# Mutating an antibody against a DUF1488 protein

The target was a DUF1488 domain-containing protein from Burkholderiaceae.

Target sequence: MRENIQKLYQARIHTFTPECVELQDGTFHFHLRHAVEGTLPSADKLYDIGIFSTSQEGHEAALAYGDKYIAEHKFGI

Starting antibody Fv, with heavy (HC) and light (LC) chains each numbered sequentially: VH: QVQLKQSGPGLVAPSQSLSITCTVSGFSLTNKAVSWVRQPPGKGLEWLGVIGVIGYTTYNSALKSRLTISKDNSKSQVFLKMNSLQSEDTARYYCASPADNTIAMSYWGQGTSVTVSA VL: DVLMTQSPLSLPVSLGDQASISCRSSQSLVDSNGDSYLEWYLQKPGQSPKLLIYKVSNLASGVPNRFSGSGSGTDFTLKISRVEAEDLGVYYCFQRLHLPFTFGGGTKLEIK

Modelled complex:
């Protein structure tokens, strides 16, 4: 399972990283962090994916969202 | 530029359904979640639920059996539906969305006042 | 549900005073990564709530740095170093770790 997605876009590397918070009930709240090379971490964008019963499901859903985002914004063309 | 504008009925009969539309601008619903919060008159805030960027929903368990959050990305609309209203459901209902760098509720709609008359 | 207890219920101050608002959670708000999921909101009279602080101490965009947040575990504090007239309203803490997510009961900041 990929740890993140990296793509060159407009002369900068964009990194999309799944992140999660384990909630008290044992579920996992996943976000996708979108960082741009050369910017401060405070400028990172967060995409709220959802709450999942397993870490694997949430991680895969976050990556799938990232792949779709990249395709829709034409990264790597 | 970010705006959340709410519409829906103000007065609802007991046992009927509530429907509120939150229309967003300045961002895409494919990029930001939308949360719902209510506030009974003169009282505090209660979190109702959230719909994420891929359409996954999470609800306050106390309301889950009566509550549906959905959206139409192409129309920039998020919908709150609640069934079987009672007087305790009288409140101002808000939608809210995050800024880019957080999942917290950064931008709020103006709220929709809902009265359930006995 | 996690109970969020705020004190005081009402806080009268003079302009220019420091104000301090307490929020206590019935359970720890620290996740397995060491992050705490506590937010502060201000609701001015007749207005929608406004985010002030997320993850205990991070100021939301546009919030003046006279606001600060601190705390750990179950005890959290919002401070205003010099109260201004526009700070009037009800302050709510909010936890985002335990479903359902819950608000505190509110603290009304009043100008004497």
């Amino acid at each position: 399972m990929r740890e993140n997605i990296q793509k060159l876009y407009q002369a900068r590397i964009h990194t999309f990283t799944p992140e999660c918070v384990e909630l008290q009930d044992g579920t996992f709240h996943f976000h996708l962090r979108h960082a741009v090379e050369g910017t401060l971490p405070s400028a990172d964008k967060l995409y709220d994916i959802g709450i999942f019963s397993t870490s694997q499901e949430g991680h895969e859903a976050a990556l799938a969202y990232g792949d779709k985002y990249i395709a829709e914004h034409k990264f790597g063309i | 530029q970010v705006q959340l504008k709410q519409s829906g009925p103000g007065l609802v009969a007991p046992s009927q359904s509530l429907s509120i539309t939150c229309t967003v601008s300045g961002f895409s619903l494919t990029n930001k979640a939308v949360s719902w919060v209510r506030q009974p008159p003169g009282k505090g805030l209660e979190w109702l639920g959230v719909i994420g960027v891929i359409g996954y929903t999470t609800y306050n368990s106390a309301l889950k059996s009566r509550l549906t959050i959905s959206k139409d990305n192409s129309k920039s609309q998020v919908f709150l539906k609640m069934n079987s209203l009672q007087s305790e459901d009288t409140a101002r209902y808000y939608c809210a969305s995050p800024a880019d760098n957080t999942i917290a509720m950064s931008y709020w709609g103006q709220g929709t006042s809902v009265t359930v008359s006995a | 549900d996690v109970l969020m207890t705020q004190s005081p219920l009402s806080l009268p101050v003079s302009l220019g005073d420091q104000a301090s608002i307490s929020c206590r959670s019935s359970q720890s708000l620290v996740d397995s990564n060491g992050d705490s999921y506590l937010e502060w909101y201000l609701q001015k009279p007749g207005q929608s709530p406004k985010l002030l602080i997320y993850k205990v101490s991070n100021l939301a965009s546009g919030v003046p740095n006279r606001f600060s947040g601190s705390g750990s575990g179950t005890d959290f504090t919002l401070k205003i170093s010099r109260v201004e007239a526009e700070d009037l309203g009800v302050y709510y803490c909010f936890q985002r770790l335990h479903l359902p997510f819950t608000f505190g009961g509110g603290t009304k900041l009043e100008i004497k």

Nothing was measured: every structure and outcome here is a computed prediction.

## Step 1: Tyrosine in place of HC Ile54

HC Ile54, in CDR-H2, rested against target Ile49 and Tyr65. Tyrosine there made a much looser predicted binder than the starting design, which remained the incumbent. The ring touched target Ala64 and Tyr65 but left Ile49, suggesting a poorer fit between strand and helix.

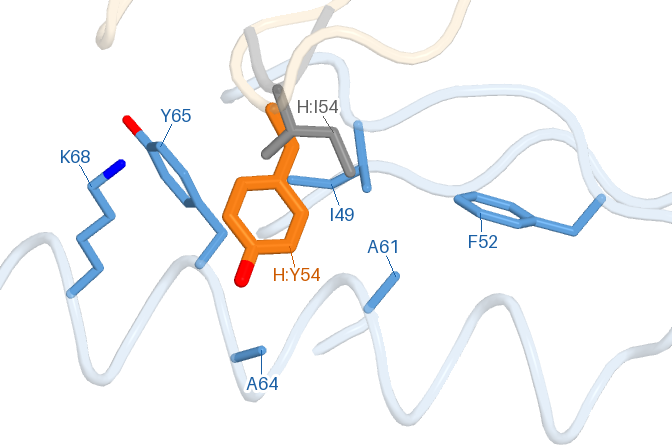
Tyrosine (orange) in place of HC Ile54 (gray), with target residues including Ile49, Ala64 and Tyr65 (blue). In every panel, a dashed line is a polar contact in that particular model; some don't hold up in repeat predictions, and the text doesn't count them.

## Step 2: Alanine in place of HC Thr58

HC Thr58, also in CDR-H2, leaned on target Ile51. When it became alanine, a large loss of predicted binding followed. Alanine only grazed that isoleucine, probably being too short.

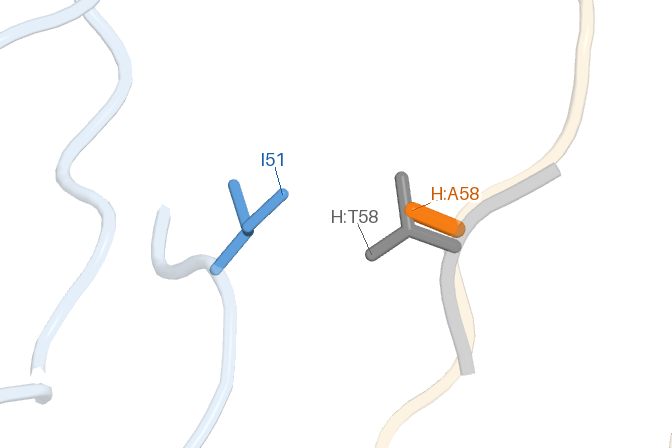
Alanine in place of HC Thr58, beside target Ile51.

## Step 3: Valine in place of HC Thr58, phenylalanine in place of HC Asp100

HC Thr58 touched target Ile51, while Asp100 in CDR-H3 met target Lys45 and shared a backbone hydrogen bond with Leu46. With valine and phenylalanine, predicted binding went sharply down. Those contacts survived and the ring added target Ala43, leaving the drop unexplained.

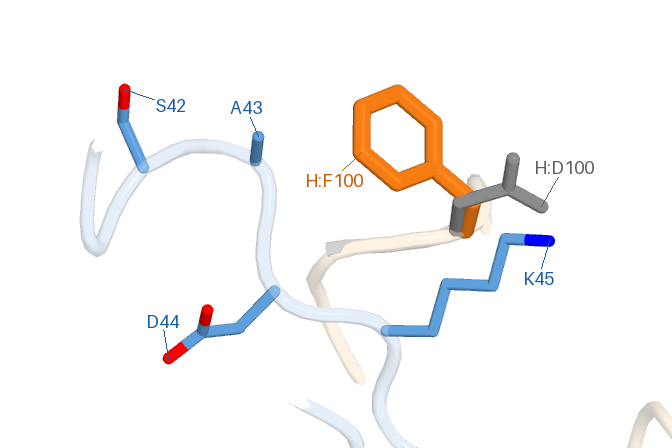
Phenylalanine in place of HC Asp100, near target Ala43 and Lys45.

## Step 4: Valine in place of HC Ile103

HC Ile103, in CDR-H3, lay against target Leu46 and Asp48. The call for valine: predicted binding was down. One carbon shorter, it kept Asp48 but lost Leu46, a plausible cause. LC Asp31 also parted from target Val21.

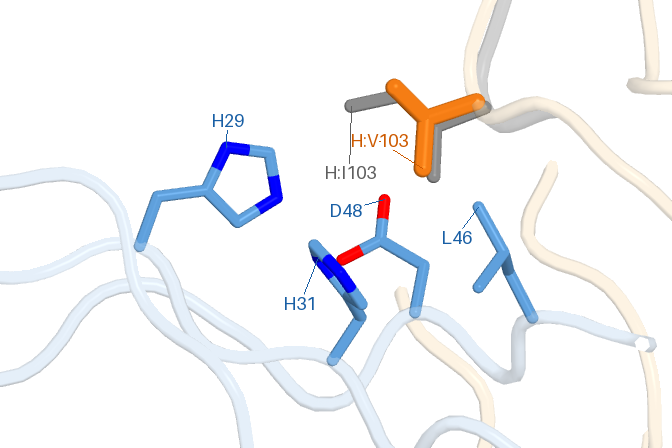
Valine in place of HC Ile103, near target Leu46 and Asp48.

## Step 5: Tyrosine in place of HC Ile103

Swapping the same isoleucine, on target Leu46 and Asp48, for tyrosine pushed predicted binding steeply downward. Tyrosine hydrogen-bonded to target His31 and kept Leu46 but left Asp48, and LC Asp31 again lost target Val21. The ring may have been too bulky.

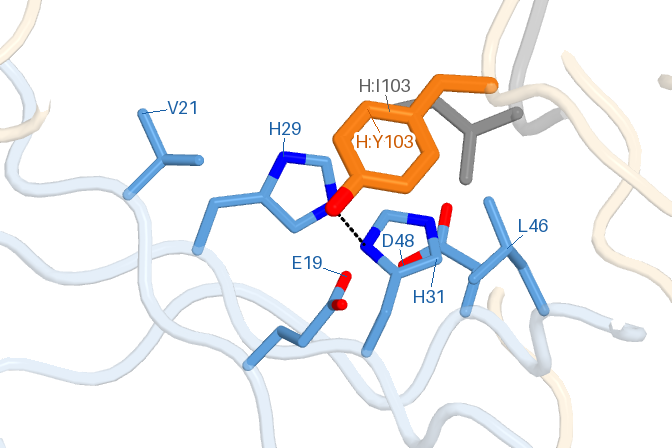
Tyrosine in place of HC Ile103, near target His31, Leu46 and Asp48.

## Step 6: Tyrosines in place of HC Val53 and Ile54

Both original residues touched target Ile49 and Tyr65; HC Val53 also met target Tyr47 and Asp48, pairing backbones with the latter. Two tyrosines gave a far looser predicted binder than the incumbent. No reliable arrangement of the complex emerged, so crowding is only a guess.

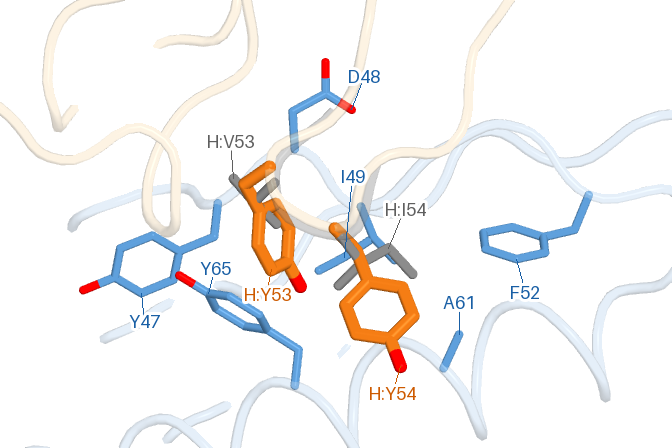
Tyrosines in place of HC Val53 and Ile54, overlaid on the incumbent's pose near target Ile49 and Tyr65.

## Step 7: Asparagine in place of HC Thr58, phenylalanine in place of LC Leu99

HC Thr58 and LC Leu99, in CDR-L3, shared target Ile51, and the leucine also reached Leu23. They became asparagine and phenylalanine, and modelled binding was severely impaired. The antibody's placement was too uncertain to show why.

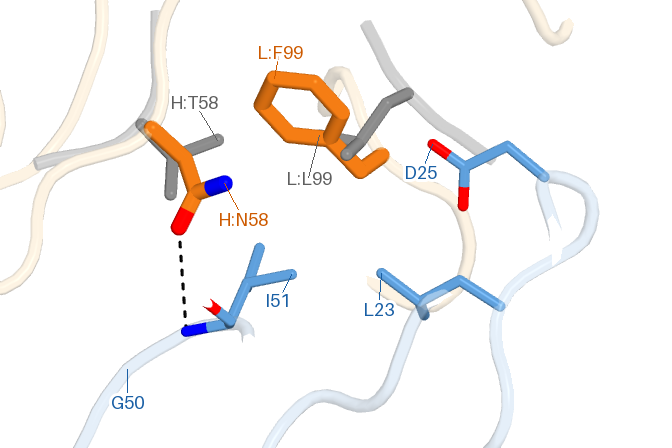
Asparagine in place of HC Thr58 and phenylalanine in place of LC Leu99, near target Leu23 and Ile51.

## Step 8: Lysine in place of HC Asp100, aspartate in place of HC Ile103

The original pair covered target Lys45, Leu46 and Asp48. With lysine and aspartate, predicted binding went far down. Lysine kept only the backbone bond, and LC Tyr37 lost target Val21. The new aspartate hydrogen-bonded to target His31 but sat near Asp48, so repulsion may have contributed.

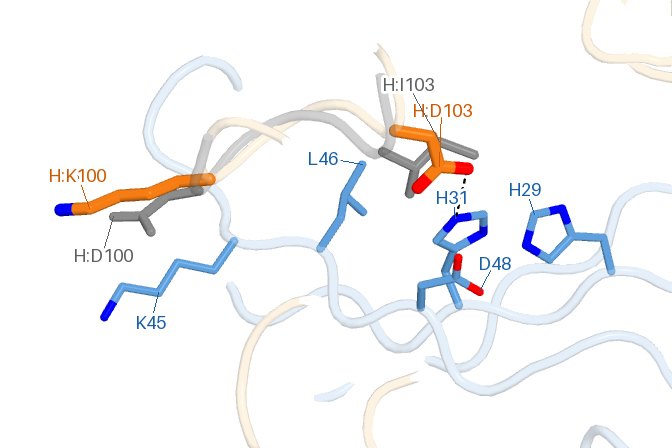
Lysine in place of HC Asp100 and aspartate in place of HC Ile103, near target His31, Lys45 and Asp48.

## Step 9: Serine in place of HC Asn101

HC Asn101, in CDR-H3, hydrogen-bonded to the backbone of target Ser42. The verdict on serine: predicted binding was down. It merely brushed target Ser42, Asp44 and Leu46, apparently lacking the reach for that bond.

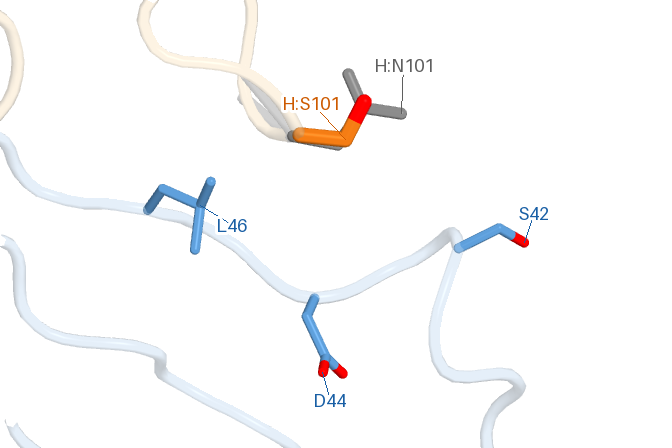
Serine in place of HC Asn101, near target Ser42, Asp44 and Leu46.

## Step 10: Arginine in place of HC Asn101, phenylalanine in place of LC Leu99

HC Asn101 bonded to target Ser42, and LC Leu99 bridged target Leu23 and Ile51. Arginine and phenylalanine drove predicted binding strongly downward. Both are larger, but no dependable structure was available to confirm crowding.

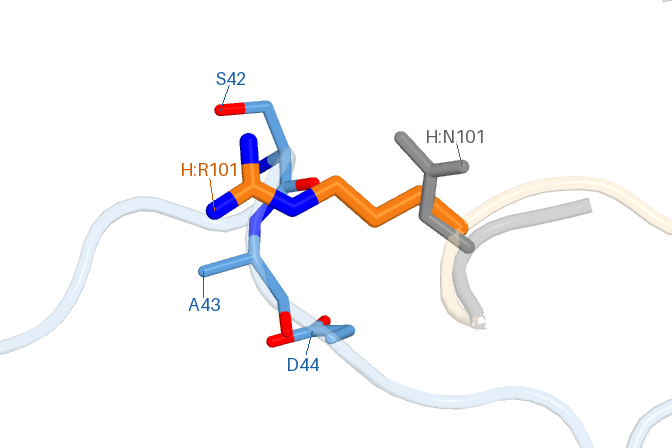
Arginine in place of HC Asn101, overlaid on the incumbent's pose near target Ser42 and Asp44.

## Step 11: Leucine in place of HC Ile103

Leucine was tried where HC Ile103 met target Leu46 and Asp48, and the result was a tighter predicted binder, which became the incumbent. Leucine kept both contacts and added target His31. The two residues are the same size, so branching farther from the backbone probably improved the fit.

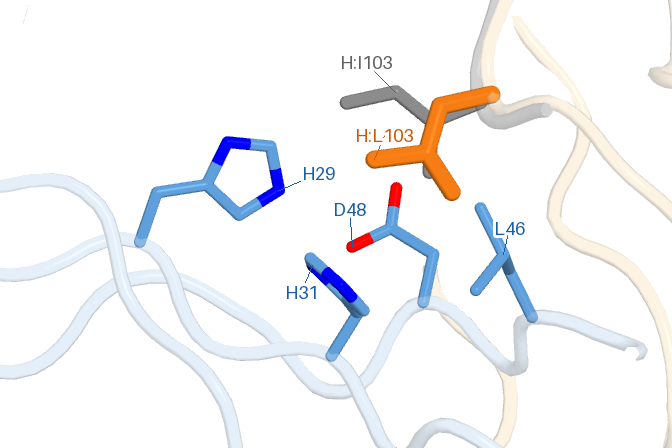
Leucine in place of HC Ile103, near target His31, Leu46 and Asp48.

## Step 12: Phenylalanine in place of HC Asn101, serine in place of HC Leu103

HC Asn101 bonded to target Ser42, while HC Leu103 covered target His31, Leu46 and Asp48. Phenylalanine and serine went in, and a major predicted impairment followed. The ring only skimmed the target, and serine traded leucine's packing for a hydrogen bond to His31. Either loss could have mattered.

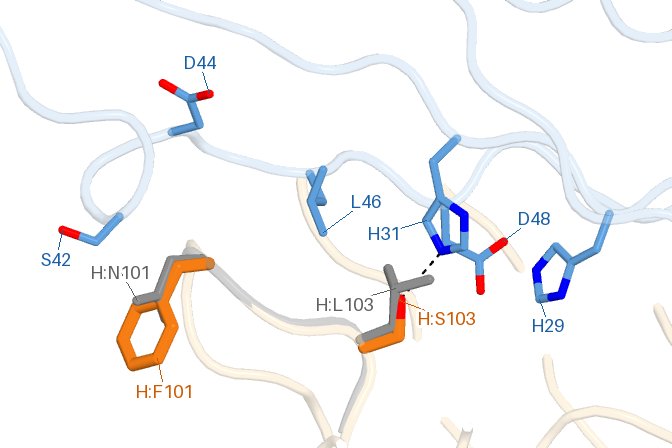
Phenylalanine in place of HC Asn101 and serine in place of HC Leu103, near target His31, Ser42 and Leu46.

## Step 13: Isoleucine in place of LC Asn33

LC Asn33, in CDR-L1, scarcely reached target Cys20. With isoleucine, predicted binding stayed about level, and the incumbent stood. Isoleucine found no lasting contact, but there was presumably little to lose.

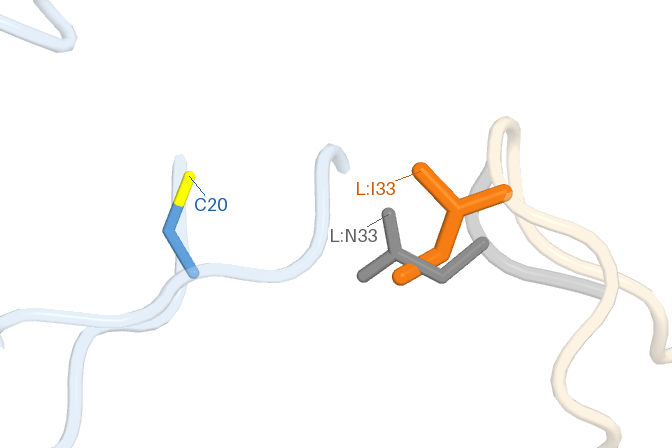
Isoleucine in place of LC Asn33, with target Cys20.

## Step 14: Lysine in place of HC Asp100

HC Asp100 lay against target Lys45 and paired backbones with Leu46. The call for lysine alone: computed binding was down. Both contacts persisted, so the cost may have come from neighbouring positive charges.

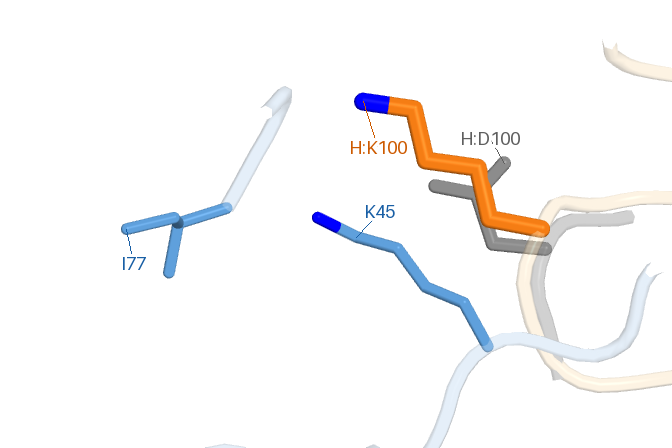
Lysine in place of HC Asp100, with target Lys45 and Ile77.

## Step 15: Tryptophan in place of HC Asp100

Exchanging that aspartate, beside target Lys45 and Leu46, for tryptophan moved predicted binding essentially nowhere, and the mutation was not kept. Both contacts held, the ring added target Tyr47, and LC Asn33 bonded to the backbone of target Cys20. Perhaps these gains only offset a lost charge attraction.

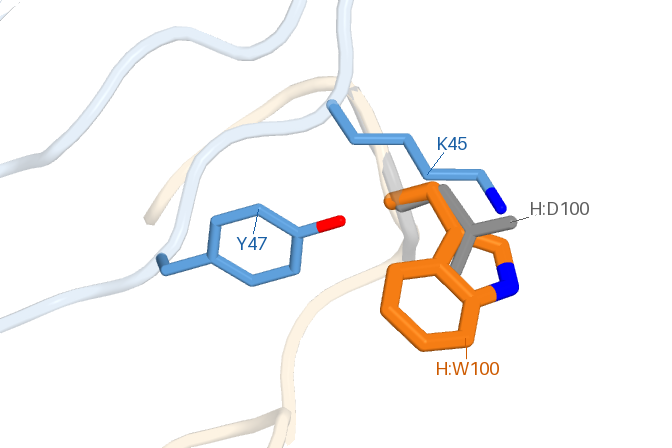
Tryptophan in place of HC Asp100, near target Lys45 and Tyr47.

## Step 16: Tryptophan in place of HC Leu103, arginine in place of LC Tyr37

HC Leu103 touched target His31, Leu46 and Asp48; LC Tyr37, in CDR-L1, touched target Val21. Tryptophan and arginine produced a looser predicted binder than the incumbent. Only the Asp48 contact disappeared, hinting at an awkward ring, though arginine could also have been responsible.

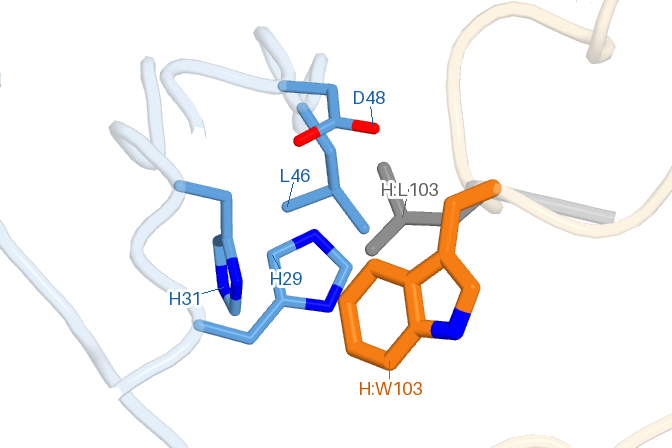
Tryptophan in place of HC Leu103, near target His31, Leu46 and Asp48.

## Step 17: Asparagine in place of HC Val53, glutamine in place of HC Asp100

Both original residues made backbone bonds to one target strand, with valine nestled among target Tyr47, Asp48, Ile49 and Tyr65, and aspartate against Lys45. After the change to asparagine and glutamine, predicted binding suffered greatly. The complex could not be modelled reliably, although a polar amide might suit valine's largely hydrophobic surroundings poorly.

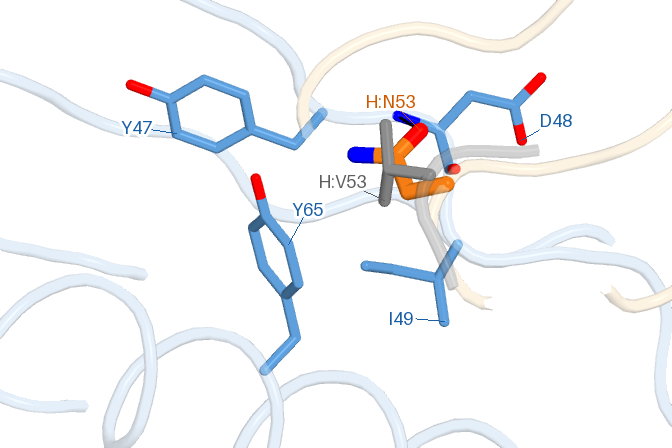
Asparagine in place of HC Val53, with target Tyr47, Asp48, Ile49 and Tyr65.

## Step 18: Phenylalanine in place of HC Gly52, lysine in place of LC Asn33

HC Gly52, in CDR-H2, made glancing contact with target Asp48 and Ile49, as LC Asn33 did with target Cys20. With phenylalanine and lysine, predicted binding went up, and both were kept. The ring spread over target His29 and Asp48 through Ile51, probably filling empty space, while lysine hydrogen-bonded to the Cys20 backbone. Neither was tested alone, so the credit cannot be divided.

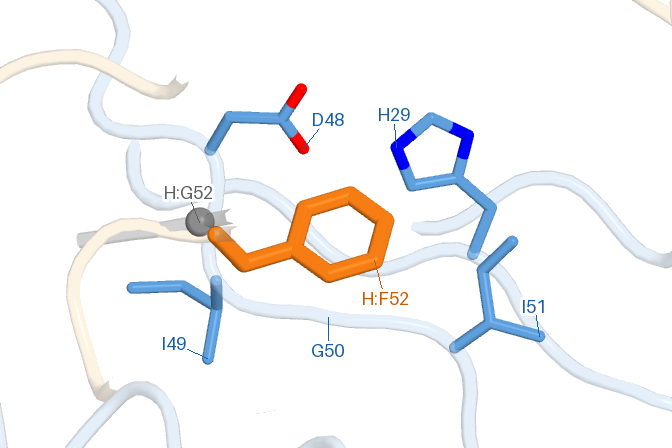
Phenylalanine in place of HC Gly52, near target His29 and Asp48 through Ile51.

## The resulting design

The best design carried leucine in place of HC Ile103, phenylalanine in place of HC Gly52 and lysine in place of LC Asn33. Its interface was confidently modelled, and its predicted binding far exceeded the starting antibody's.

Final sequence: VH: QVQLKQSGPGLVAPSQSLSITCTVSGFSLTNKAVSWVRQPPGKGLEWLGVIFVIGYTTYNSALKSRLTISKDNSKSQVFLKMNSLQSEDTARYYCASPADNTLAMSYWGQGTSVTVSA VL: DVLMTQSPLSLPVSLGDQASISCRSSQSLVDSKGDSYLEWYLQKPGQSPKLLIYKVSNLASGVPNRFSGSGSGTDFTLKISRVEAEDLGVYYCFQRLHLPFTFGGGTKLEIK

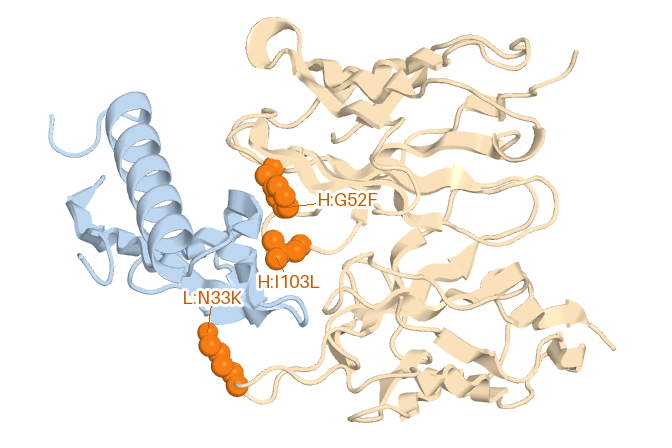
The final complex, with the target pale blue, the antibody pale orange and the mutated side chains as orange spheres.

## What this target wants

The predictions favored a heavy chain lying along the target strand from Lys45 to Phe52, anchored by backbone bonds from HC Val53 and Asp100. They preferred branched hydrophobic side chains at HC 53, 54 and 103, with leucine the best tried at 103. They also favored HC Thr58 against target Ile51 and HC Asn101 reaching target Ser42. HC 100 accepted aspartate or tryptophan, but lysine fared worse.

An aromatic ring at HC 52 and lysine at LC 33 were favored as a pair. LC Tyr37 and Leu99 covered the target's hydrophobic Val21, Leu23 and Ile51, though neither was varied alone.

The predictions argued against tyrosine at HC 54 or 103, shorter side chains at HC 58, 101 or 103, and probably like charges beside target Lys45 or Asp48. No variant that gave up packing at HC 103 for a hydrogen bond to target His31 came out ahead.